User: How does this starting antibody Fv sit on its target, a DUF1330 domain-containing protein from Reichenbachiella sp.?

Target: MEKVILVVLATINPLEKEAANHYMTQANEMFKSVGAKPLYKYPLEKQFIGKLNIQMTAAIEFPNQKSFDAVFESEAYQQLIPDREKGFSFLNAYISKPAAK

Starting design: VH: EVQLVQSGAEVKKPGASVKVSCKASGYTRIHLLSHWVRQAPGQGLEWMGRIRTYTGDTNYAQKFQGRVTMTRDTSISTAYMELSRLRSDDTAVYYCARGFLLYWGQGTLVTVSS VL: QSVLTQPPSVSEAPRQRVTISCSGSSSNSNDMSTHWYQQLPGKAPKLLIYYDDSRRAGVSDRFSGSKSGTSASLAISGLQSEDEADYYCAAFDKSQRTFVFGGGTKLTVL

Here is the predicted structure of the unmutated complex.
């Protein structure tokens, strides 16, 4: 099946770095366990256009929809959601497809 | 903002079935487990089970096995709980919850007249 | 299946401190993290504390959690009339993949 791309825009809550770090560490381990691969991760230095203040962007490629669902519908991932809520002042995630060749 | 909005209160007779809905807003909530918890008047919280939103896999508390059916419609971000063969002690407020019981619906009162 | 035991009620004067206990009845409870929910009259439960001692975002630091052995505690300092509620401990049973709630504790602020 086709690969699934997760695109993340995020800003860490500076008062809750421990929760943010715990979430990121544990989530990345789950991604690796299903064969997901980081495509990019960039800190965002300066806002060029727009009003939304975002600190980082990343994209993660999952082998297929089944591997994506295996992570995000697991009880292990669900247990991280309070840390995600606490540790990030902003977090949006988007499901996309690989770019056309 | 995360919101779970449940269907309205219901009055049922013994032997009937009830189906409660729970609609979620927000993209990340689509991939969450949907849990159902009930609370009889003056009583504590009782976990009924959960459904995985995309696969449809369910896990029910043993007490409700055979009477509860949990389903979902991913196109409208809605989960459902149906309880059959109702009896008077099924009178309760029924809550949906997501995110490891972090986000809760407002509750649905189901009254079973005896 | 795990059982979580709470006192049915506790009471304490305004501005004082109260603790609510939650104890497990099986060896699995030693390894189970405890979560705490507040339920105000007529409202849905609200998560206060997760994983024994972590406060949910936006929860007052008057609320704190702790665990020692098989027993967990929720402490509320500086009691206010708005704290009158039912309080539930909960845990996730990893072997059964189920949630378990304690019986609940009614807090009265006298």
């Amino acid at each position: 099946m086709e690969k699934v791309i997760l695109v993340v825009l995020a800003t860490i809550n500076p008062l809750e770095k421990e929760a943010a770090n715990h979430y990121m560490t544990q989530a990345n381990e789950m991604f690796k366990s299903v064969g997901a691969k980081p495509l990019y991760k960039y800190p965002l230095e300066k806002q060029f256009i727009g009003k939304l203040n975002i600190q980082m962007t990343a994209a993660i490629e999952f082998p297929n929809q089944k591997s994506f669902d295996a992570v995000f519908e697991s009880e292990a991932y669900q247990q991280l959601i309070p840390d995600r809520e606490k540790g990030f002042s902003f977090l949006n995630a988007y499901i996309s497809k690989p770019a056309a060749k | 903002e995360v919101q779970l909005v449940q269907s309205g209160a219901e009055v049922k007779k013994p032997g009937a079935s009830v189906k409660v809905s729970c609609k979620a807003s927000g993209y990340t909530r689509i991939h969450l487990l949907s849990h159902w918890v009930r609370q009889a008047p003056g009583q504590g919280l009782e976990w009924m089970g959960r459904i995985r939103t995309y696969t449809g896999d369910t896990n029910y508390a043993q007490k409700f096995q055979g009477r509860v059916t949990m389903t979902r419609d991913t196109s409208i971000s809605t989960a459902y709980m149906e309880l059959s063969r109702l009896r008077s002690d099924d009178t309760a407020v029924y809550y949906c919850a997501r995110g490891f019981l972090l986000y809760w619906g407002q509750g649905t009162l189901v009254t079973v007249s005896s | 299946q795990s059982v979580l035991t709470q006192p049915p009620s506790v009471s304490e004067a305004p501005r004082q401190r109260v603790t609510i206990s939650c104890s497990g009845s099986s060896s699995n409870s030693n390894d189970m993290s405890t979560h705490w929910y507040q339920q105000l009259p007529g409202k849905a439960p609200k998560l206060l504390i997760y994983y024994d001692d972590s406060r949910r975002a936006g929860v007052s630091d008057r609320f704190s959690g702790s665990k020692s052995g098989t027993s967990a505690s929720l402490a509320i300092s500086g009691l206010q009339s708005e704290d009158e509620a039912d309080y539930y401990c909960a845990a996730f049973d990893k072997s059964q993949r189920t949630f378990v709630f304690g019986g609940g504790t009614k807090l009265t602020v006298l």

Advisor: It lies across a mostly helical, acidic stretch of the target. All structures and effects here come from computation, not from experiment. Numbering is sequential along each chain; binder residues carry VH or VL, and residues without a prefix are the target's.

VH R50, VH R52 and VL R97 form salt bridges with E75, and VL F92 rests against it. VH H31 touches F68, VH Y54 touches D69, and VH T53 and VH Y54 make backbone hydrogen bonds to E73. VH L32, VH L33, VH F100, VH L102 and VL Y51 cover the area around Q78, Q79 and I81. Further along, VL Y50 meets P82 and D83, VL R56 pairs with E85, and VL R55 and VL A57 contact K86.

User: What does VH T53S do?

Advisor: It is predicted to improve binding. This CDR-H2 position keeps its backbone hydrogen bond to E73 and only sheds a methyl group, so the contacts do not explain the gain. The candidate becomes the parent sequence, the basis for further changes and comparisons.

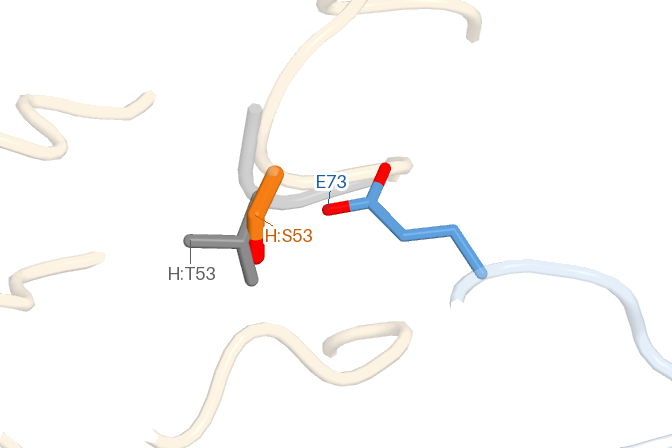
VH T53S beside E73, with the old side chain gray, the new one orange and the target blue. Dashes in these pictures mark polar contacts in a single prediction; the text follows the consensus of the predictions, so the two can differ.

User: And VH L33H?

Advisor: Predicted affinity increases. In the parent sequence, this CDR-H1 leucine lies only against Q78. Histidine touches E73, E75 and Q78, hydrogen bonds to the E73 backbone and makes a backbone hydrogen bond to Q78. VH T55 also gains hydrogen bonds to E73. A polar ring probably suits this polar surface better than leucine does. The change is carried forward.

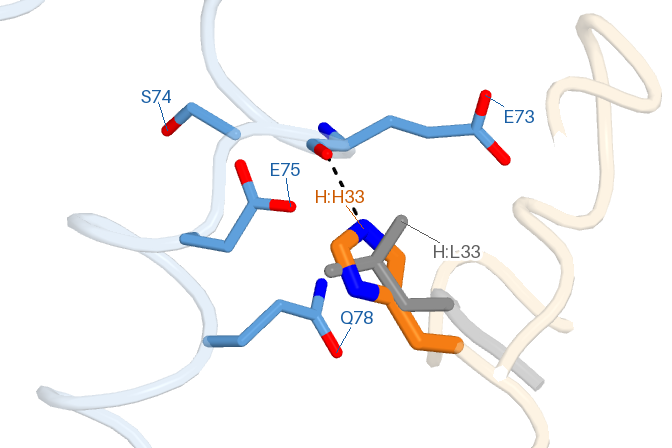
VH L33H with target E73, S74, E75 and Q78.

User: What about VH F100L?

Advisor: This candidate is predicted to bind more weakly and is dropped. The CDR-H3 phenylalanine spans Q79 and P82, whereas leucine only grazes Q78. The broad ring seems to cover surface that leucine cannot, and a new contact between VH L102 and E85 does not compensate.

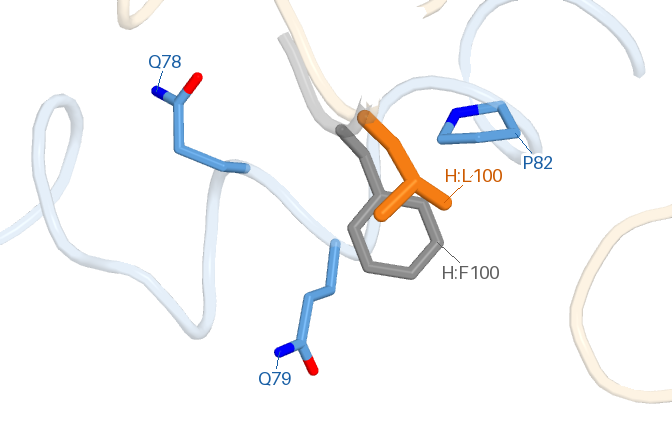
VH F100L with target Q78, Q79 and P82.

User: How do VL R56K and VL A57I fare together?

Advisor: They are predicted to impair binding, so neither is kept. In CDR-L2, lysine retains the positive charge but loses arginine's salt bridge to E85. Isoleucine touches only K86, where alanine also reaches E85. Losing hold of E85 is a plausible cause, but the changes cannot be judged separately.

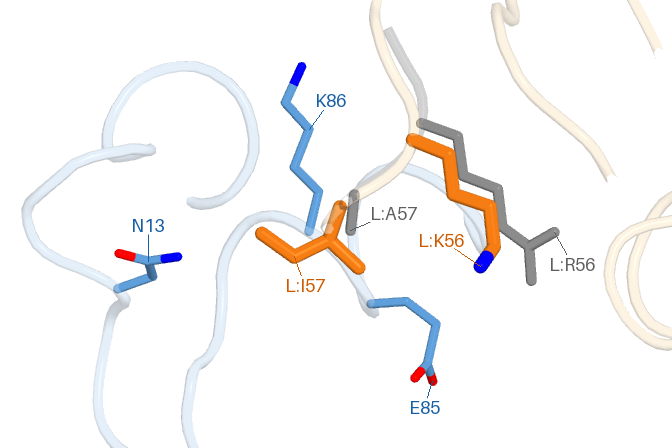
VL R56K and VL A57I with target N13, E85 and K86.

User: And VH Y54R with VL R55F?

Advisor: The pair is predicted to be severely damaging and is discarded. In the parent sequence, VH Y54 lies against D69 and E73, with a backbone hydrogen bond to E73, and VL R55 makes one to K86. The candidate cannot be placed reliably on the target, so its contacts are unknown and neither change can be singled out.

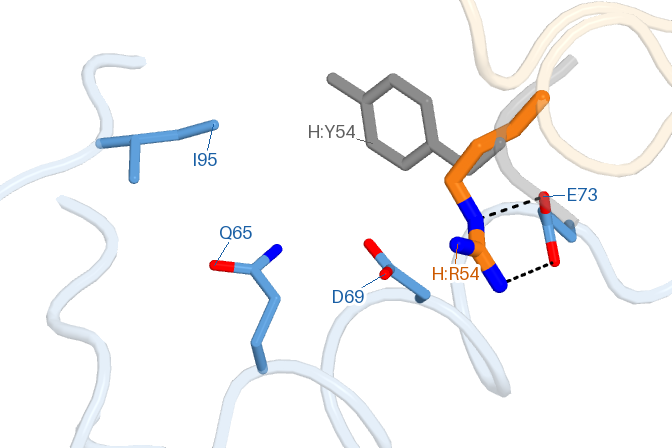
VH Y54R with target Q65, D69, E73 and I95.

User: What happens with VL R97E?

Advisor: It is predicted to be tolerated, with no clear gain, so the parent sequence stays. There, this CDR-L3 arginine now only brushes E75. Glutamate sits against E75 despite their like charges, which suggests that charge matters little at this position.

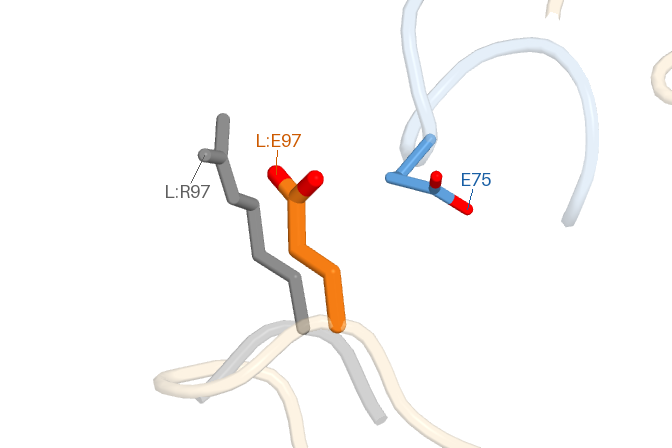
VL R97E with target E75.

User: And VL R55Y?

Advisor: Predicted affinity decreases sharply, and arginine stays. The backbone hydrogen bond to K86 gives way to a glancing touch, and VL A57 loses E85 and K86, although VH L102 and VH Y103 pick up E85. Tyrosine has the same backbone atoms, so the side chain may matter through how it positions CDR-L2.

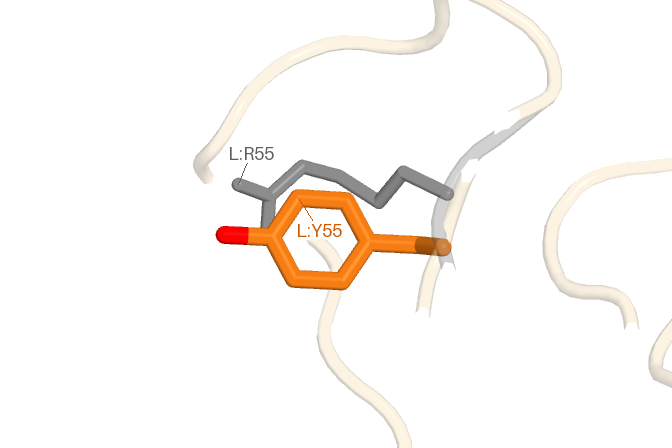
VL R55Y, with the old binder laid onto the new pose and no target residue close enough to draw.

User: What does VL F92T do?

Advisor: It is predicted to weaken binding greatly and is not kept. The CDR-L3 phenylalanine rests against E75, while the threonine candidate has no dependable binding arrangement. A small side chain may fail to fill the ring's space, though there are no new contacts to check this against.

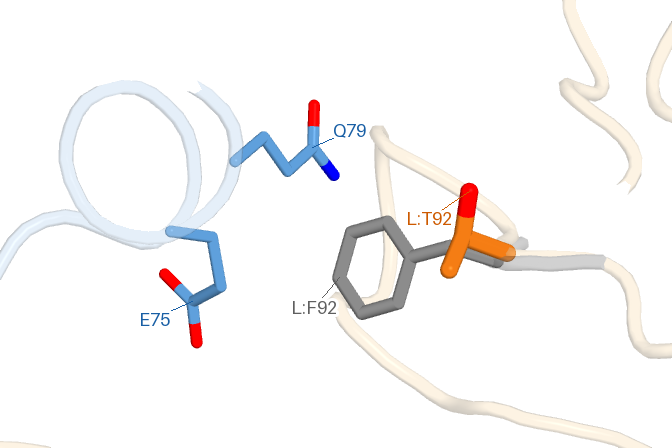
VL F92T laid onto the parent sequence's pose, with target E75 and Q79.

User: How about VH R52L?

Advisor: This change is predicted to impair binding, so it is set aside. The CDR-H2 arginine lies along E73, hydrogen bonds to its backbone and forms a salt bridge with E75. Leucine keeps only the packing on E73. This acidic patch appears to favor a positive hydrogen bond donor.

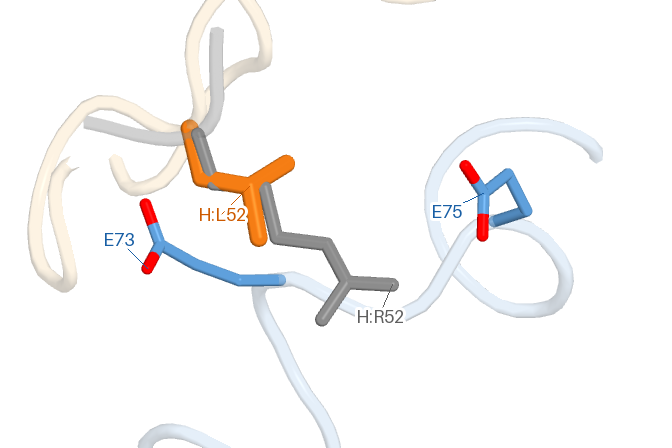
VH R52L with target E73 and E75.

User: And VL R56P?

Advisor: The candidate is predicted to bind more weakly and is dropped. Proline loses the E85 salt bridge and makes no lasting contact, while VL A57 leaves E85 and K86. VH L102 reaches E85, and VH R29 pairs with it but also nears the positive R84. The lost bridge probably contributes, and proline may distort the loop too.

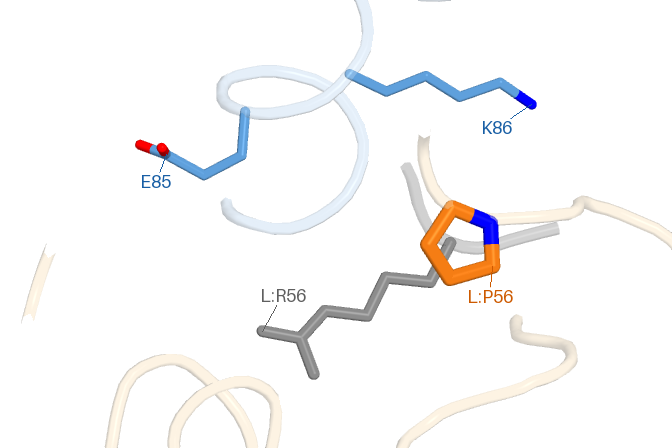
VL R56P with target E85 and K86.

User: What about VL S54Y?

Advisor: Predicted affinity decreases, so serine remains. It only skims K86, and tyrosine only skims E18, so direct contacts explain little. VL A57 loses E85, hinting that the added bulk shifts CDR-L2.

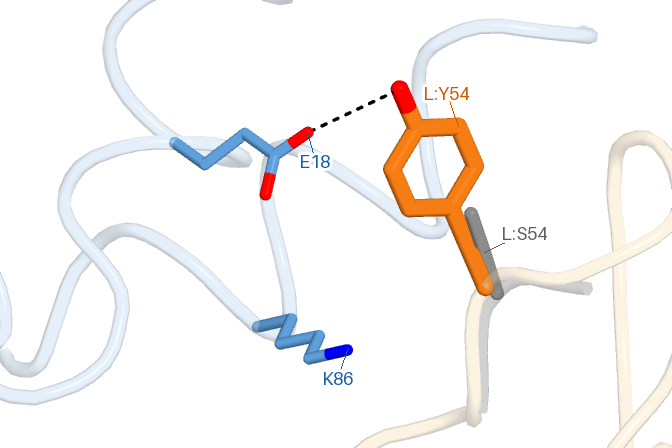
VL S54Y with target E18 and K86.

User: How does VH F100V fare?

Advisor: It is predicted to weaken binding and is not retained. Valine touches Q78 and Q79 in place of Q79 and P82, and VH H33 loses E75. Like leucine, it misses P82, which supports the idea that the ring's reach matters.

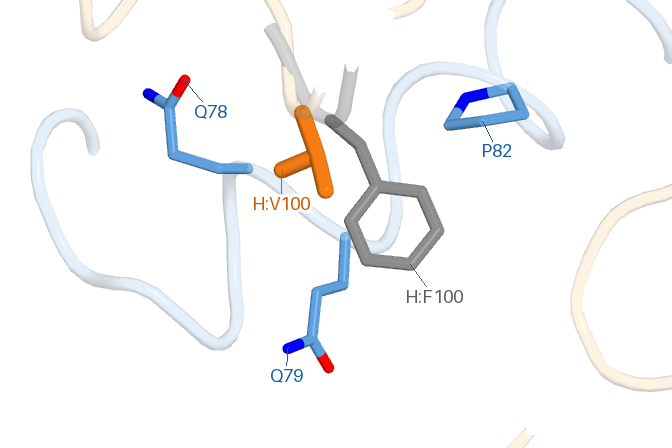
VH F100V with target Q78, Q79 and P82.

User: And VH L102A?

Advisor: This is predicted to be highly damaging, and leucine stays. From CDR-H3 it covers I81 and P82, a nonpolar spot on a charged surface. Alanine holds no stable contact, probably because it is too short. The salt bridge from VH R52 to E75 also disappears.

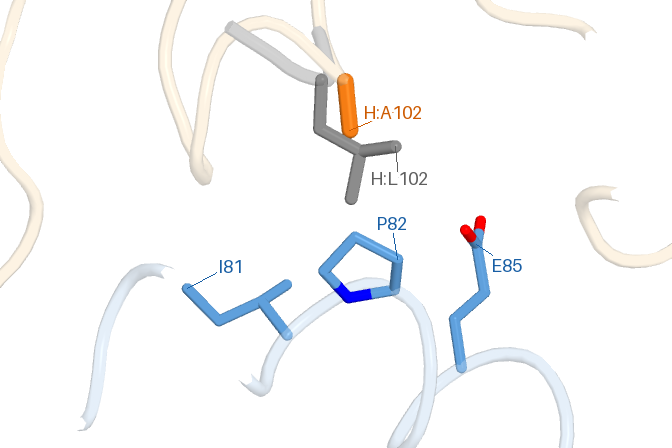
VH L102A with target I81, P82 and E85.

User: What about VH Y103H with VL Y50G?

Advisor: Predicted affinity decreases steeply, and both are discarded. In the parent sequence, VH Y103 in CDR-H3 scarcely reaches I81 and E85, whereas framework residue VL Y50 lies on P82 and D83 and hydrogen bonds to D83. The candidate has no trustworthy placement. Removing the VL ring looks the likelier cause, but neither change is tested alone.

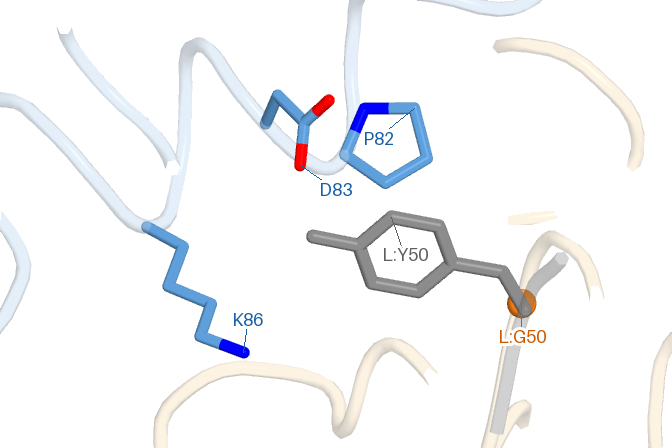
VL Y50G laid onto the parent sequence's pose, with target P82, D83 and K86.

User: And VH H31S with VH F100L?

Advisor: Together they are predicted to impair binding, leaving the parent sequence unchanged. There, VH H31 in CDR-H1 touches F72 and hydrogen bonds to R84; serine keeps only the position's backbone hydrogen bond to Q78. VH L100 holds Q79 but misses P82, and E85 trades contact with VL A57 for VH L102. VH F100L is already unfavorable alone, so serine's share is uncertain.

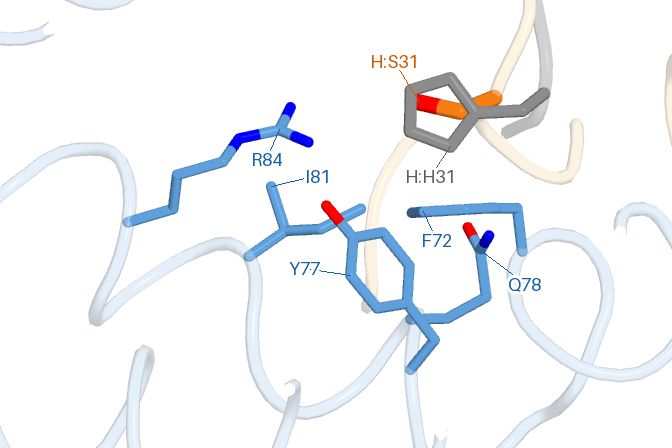
VH H31S with target F72, Y77, Q78, I81 and R84.

User: What does VL F92S do?

Advisor: The candidate is predicted to bind far more weakly and is dropped. Serine loses the ring's contact with E75 and finds no steady replacement. Hydrogen bonds from VH T55 to E73 and from VL Y51 to Q79 also go. Taken with threonine, this suggests the position needs a large side chain.

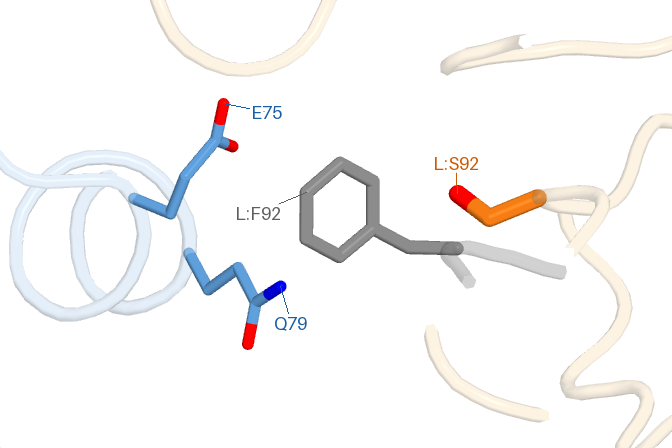
VL F92S with target E75 and Q79.

User: How about VL R97H?

Advisor: Predicted affinity is essentially unchanged, and the change is not adopted. Histidine, like arginine, is at the margin of E75. VH L102 gains E85 while VH R52 loses its E75 salt bridge, so that particular pairing may be dispensable.

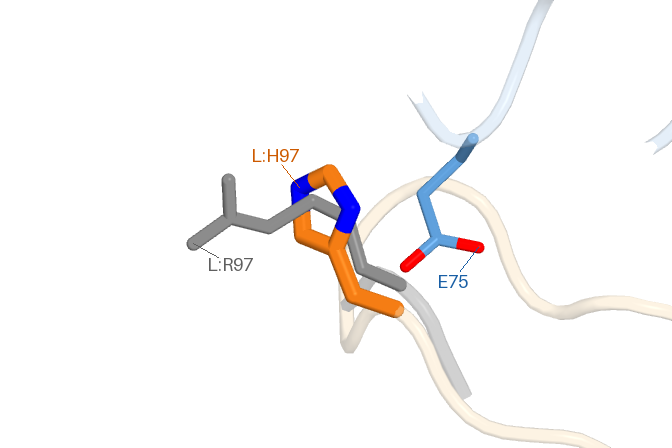
VL R97H with target E75.

User: And VH H31Y with VL F92Y?

Advisor: This candidate is predicted to bind more tightly and becomes the parent sequence. VH Y31 keeps the F72 contact and the backbone hydrogen bond to Q78. It gives up R84, but lies against D69 and E73 and hydrogen bonds to D69. VL Y92 still rests on E75 and adds a hydrogen bond to it.

Elsewhere, VH R52 moves its salt bridge from E75 to E73, VL Y50 gains a hydrogen bond to K86, and VH Y54 and VH T55 lose their backbone bonds to E73. Each new tyrosine plausibly combines ring packing with a hydroxyl suited to a carboxylate, but the gain can only be assigned to the pair.

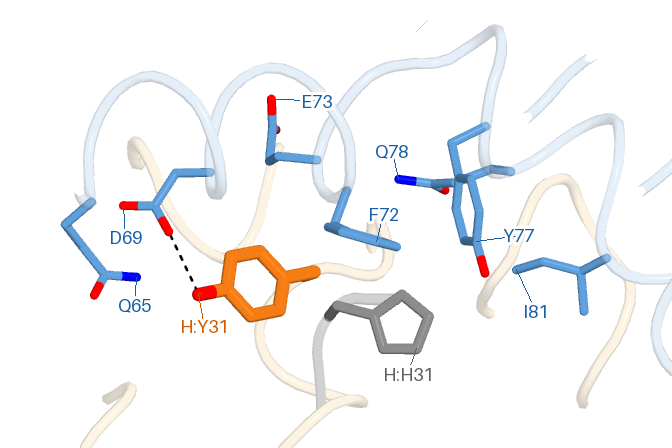
VH H31Y with target Q65, D69, F72, E73, Y77, Q78 and I81.

User: Which design is best overall?

Advisor: The one combining VH T53S, VH L33H, VH H31Y and VL F92Y. It is predicted to bind much more tightly than the starting design, and its interface is modelled with confidence.

Final design: VH: EVQLVQSGAEVKKPGASVKVSCKASGYTRIYLHSHWVRQAPGQGLEWMGRIRSYTGDTNYAQKFQGRVTMTRDTSISTAYMELSRLRSDDTAVYYCARGFLLYWGQGTLVTVSS VL: QSVLTQPPSVSEAPRQRVTISCSGSSSNSNDMSTHWYQQLPGKAPKLLIYYDDSRRAGVSDRFSGSKSGTSASLAISGLQSEDEADYYCAAYDKSQRTFVFGGGTKLTVL

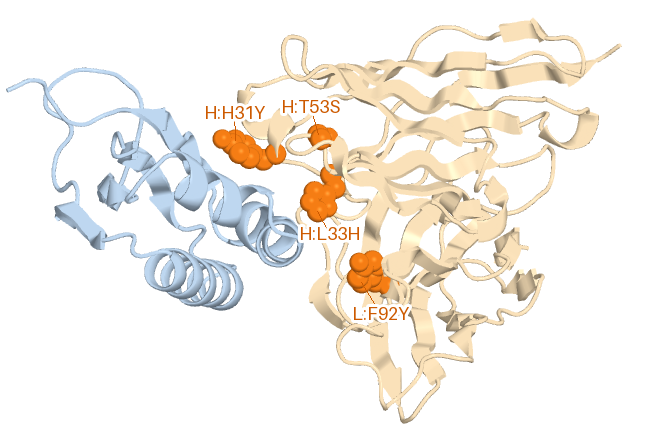
The final complex, with the target pale blue, the binder pale orange and the side chains that differ from the start as orange spheres.

User: What does this target want from a binder?

Advisor: Around the acidic D69, E73 and E75, the predictions favor rings that both pack and hydrogen bond, as VH Y31, VH H33, VH Y54 and VL Y92 do, alongside the positive VH R52. Serine is preferred to threonine at VH 53, for no evident reason. Across Q79, I81 and P82, they favor nonpolar bulk from the aromatic VH F100 and from VH L102. At D83, E85 and K86, they favor keeping VL Y50 and the existing CDR-L2, especially VL R55 and VL R56.

The predictions argue against small side chains at VL 92 or VH 102, aliphatic replacements at VH 100 or VH 52, tyrosine at VL 54 or VL 55, and proline at VL 56. Peripheral VL 97 accepts either charge, so on this acidic target a positive side chain seems useful mainly where it is placed to make close contact.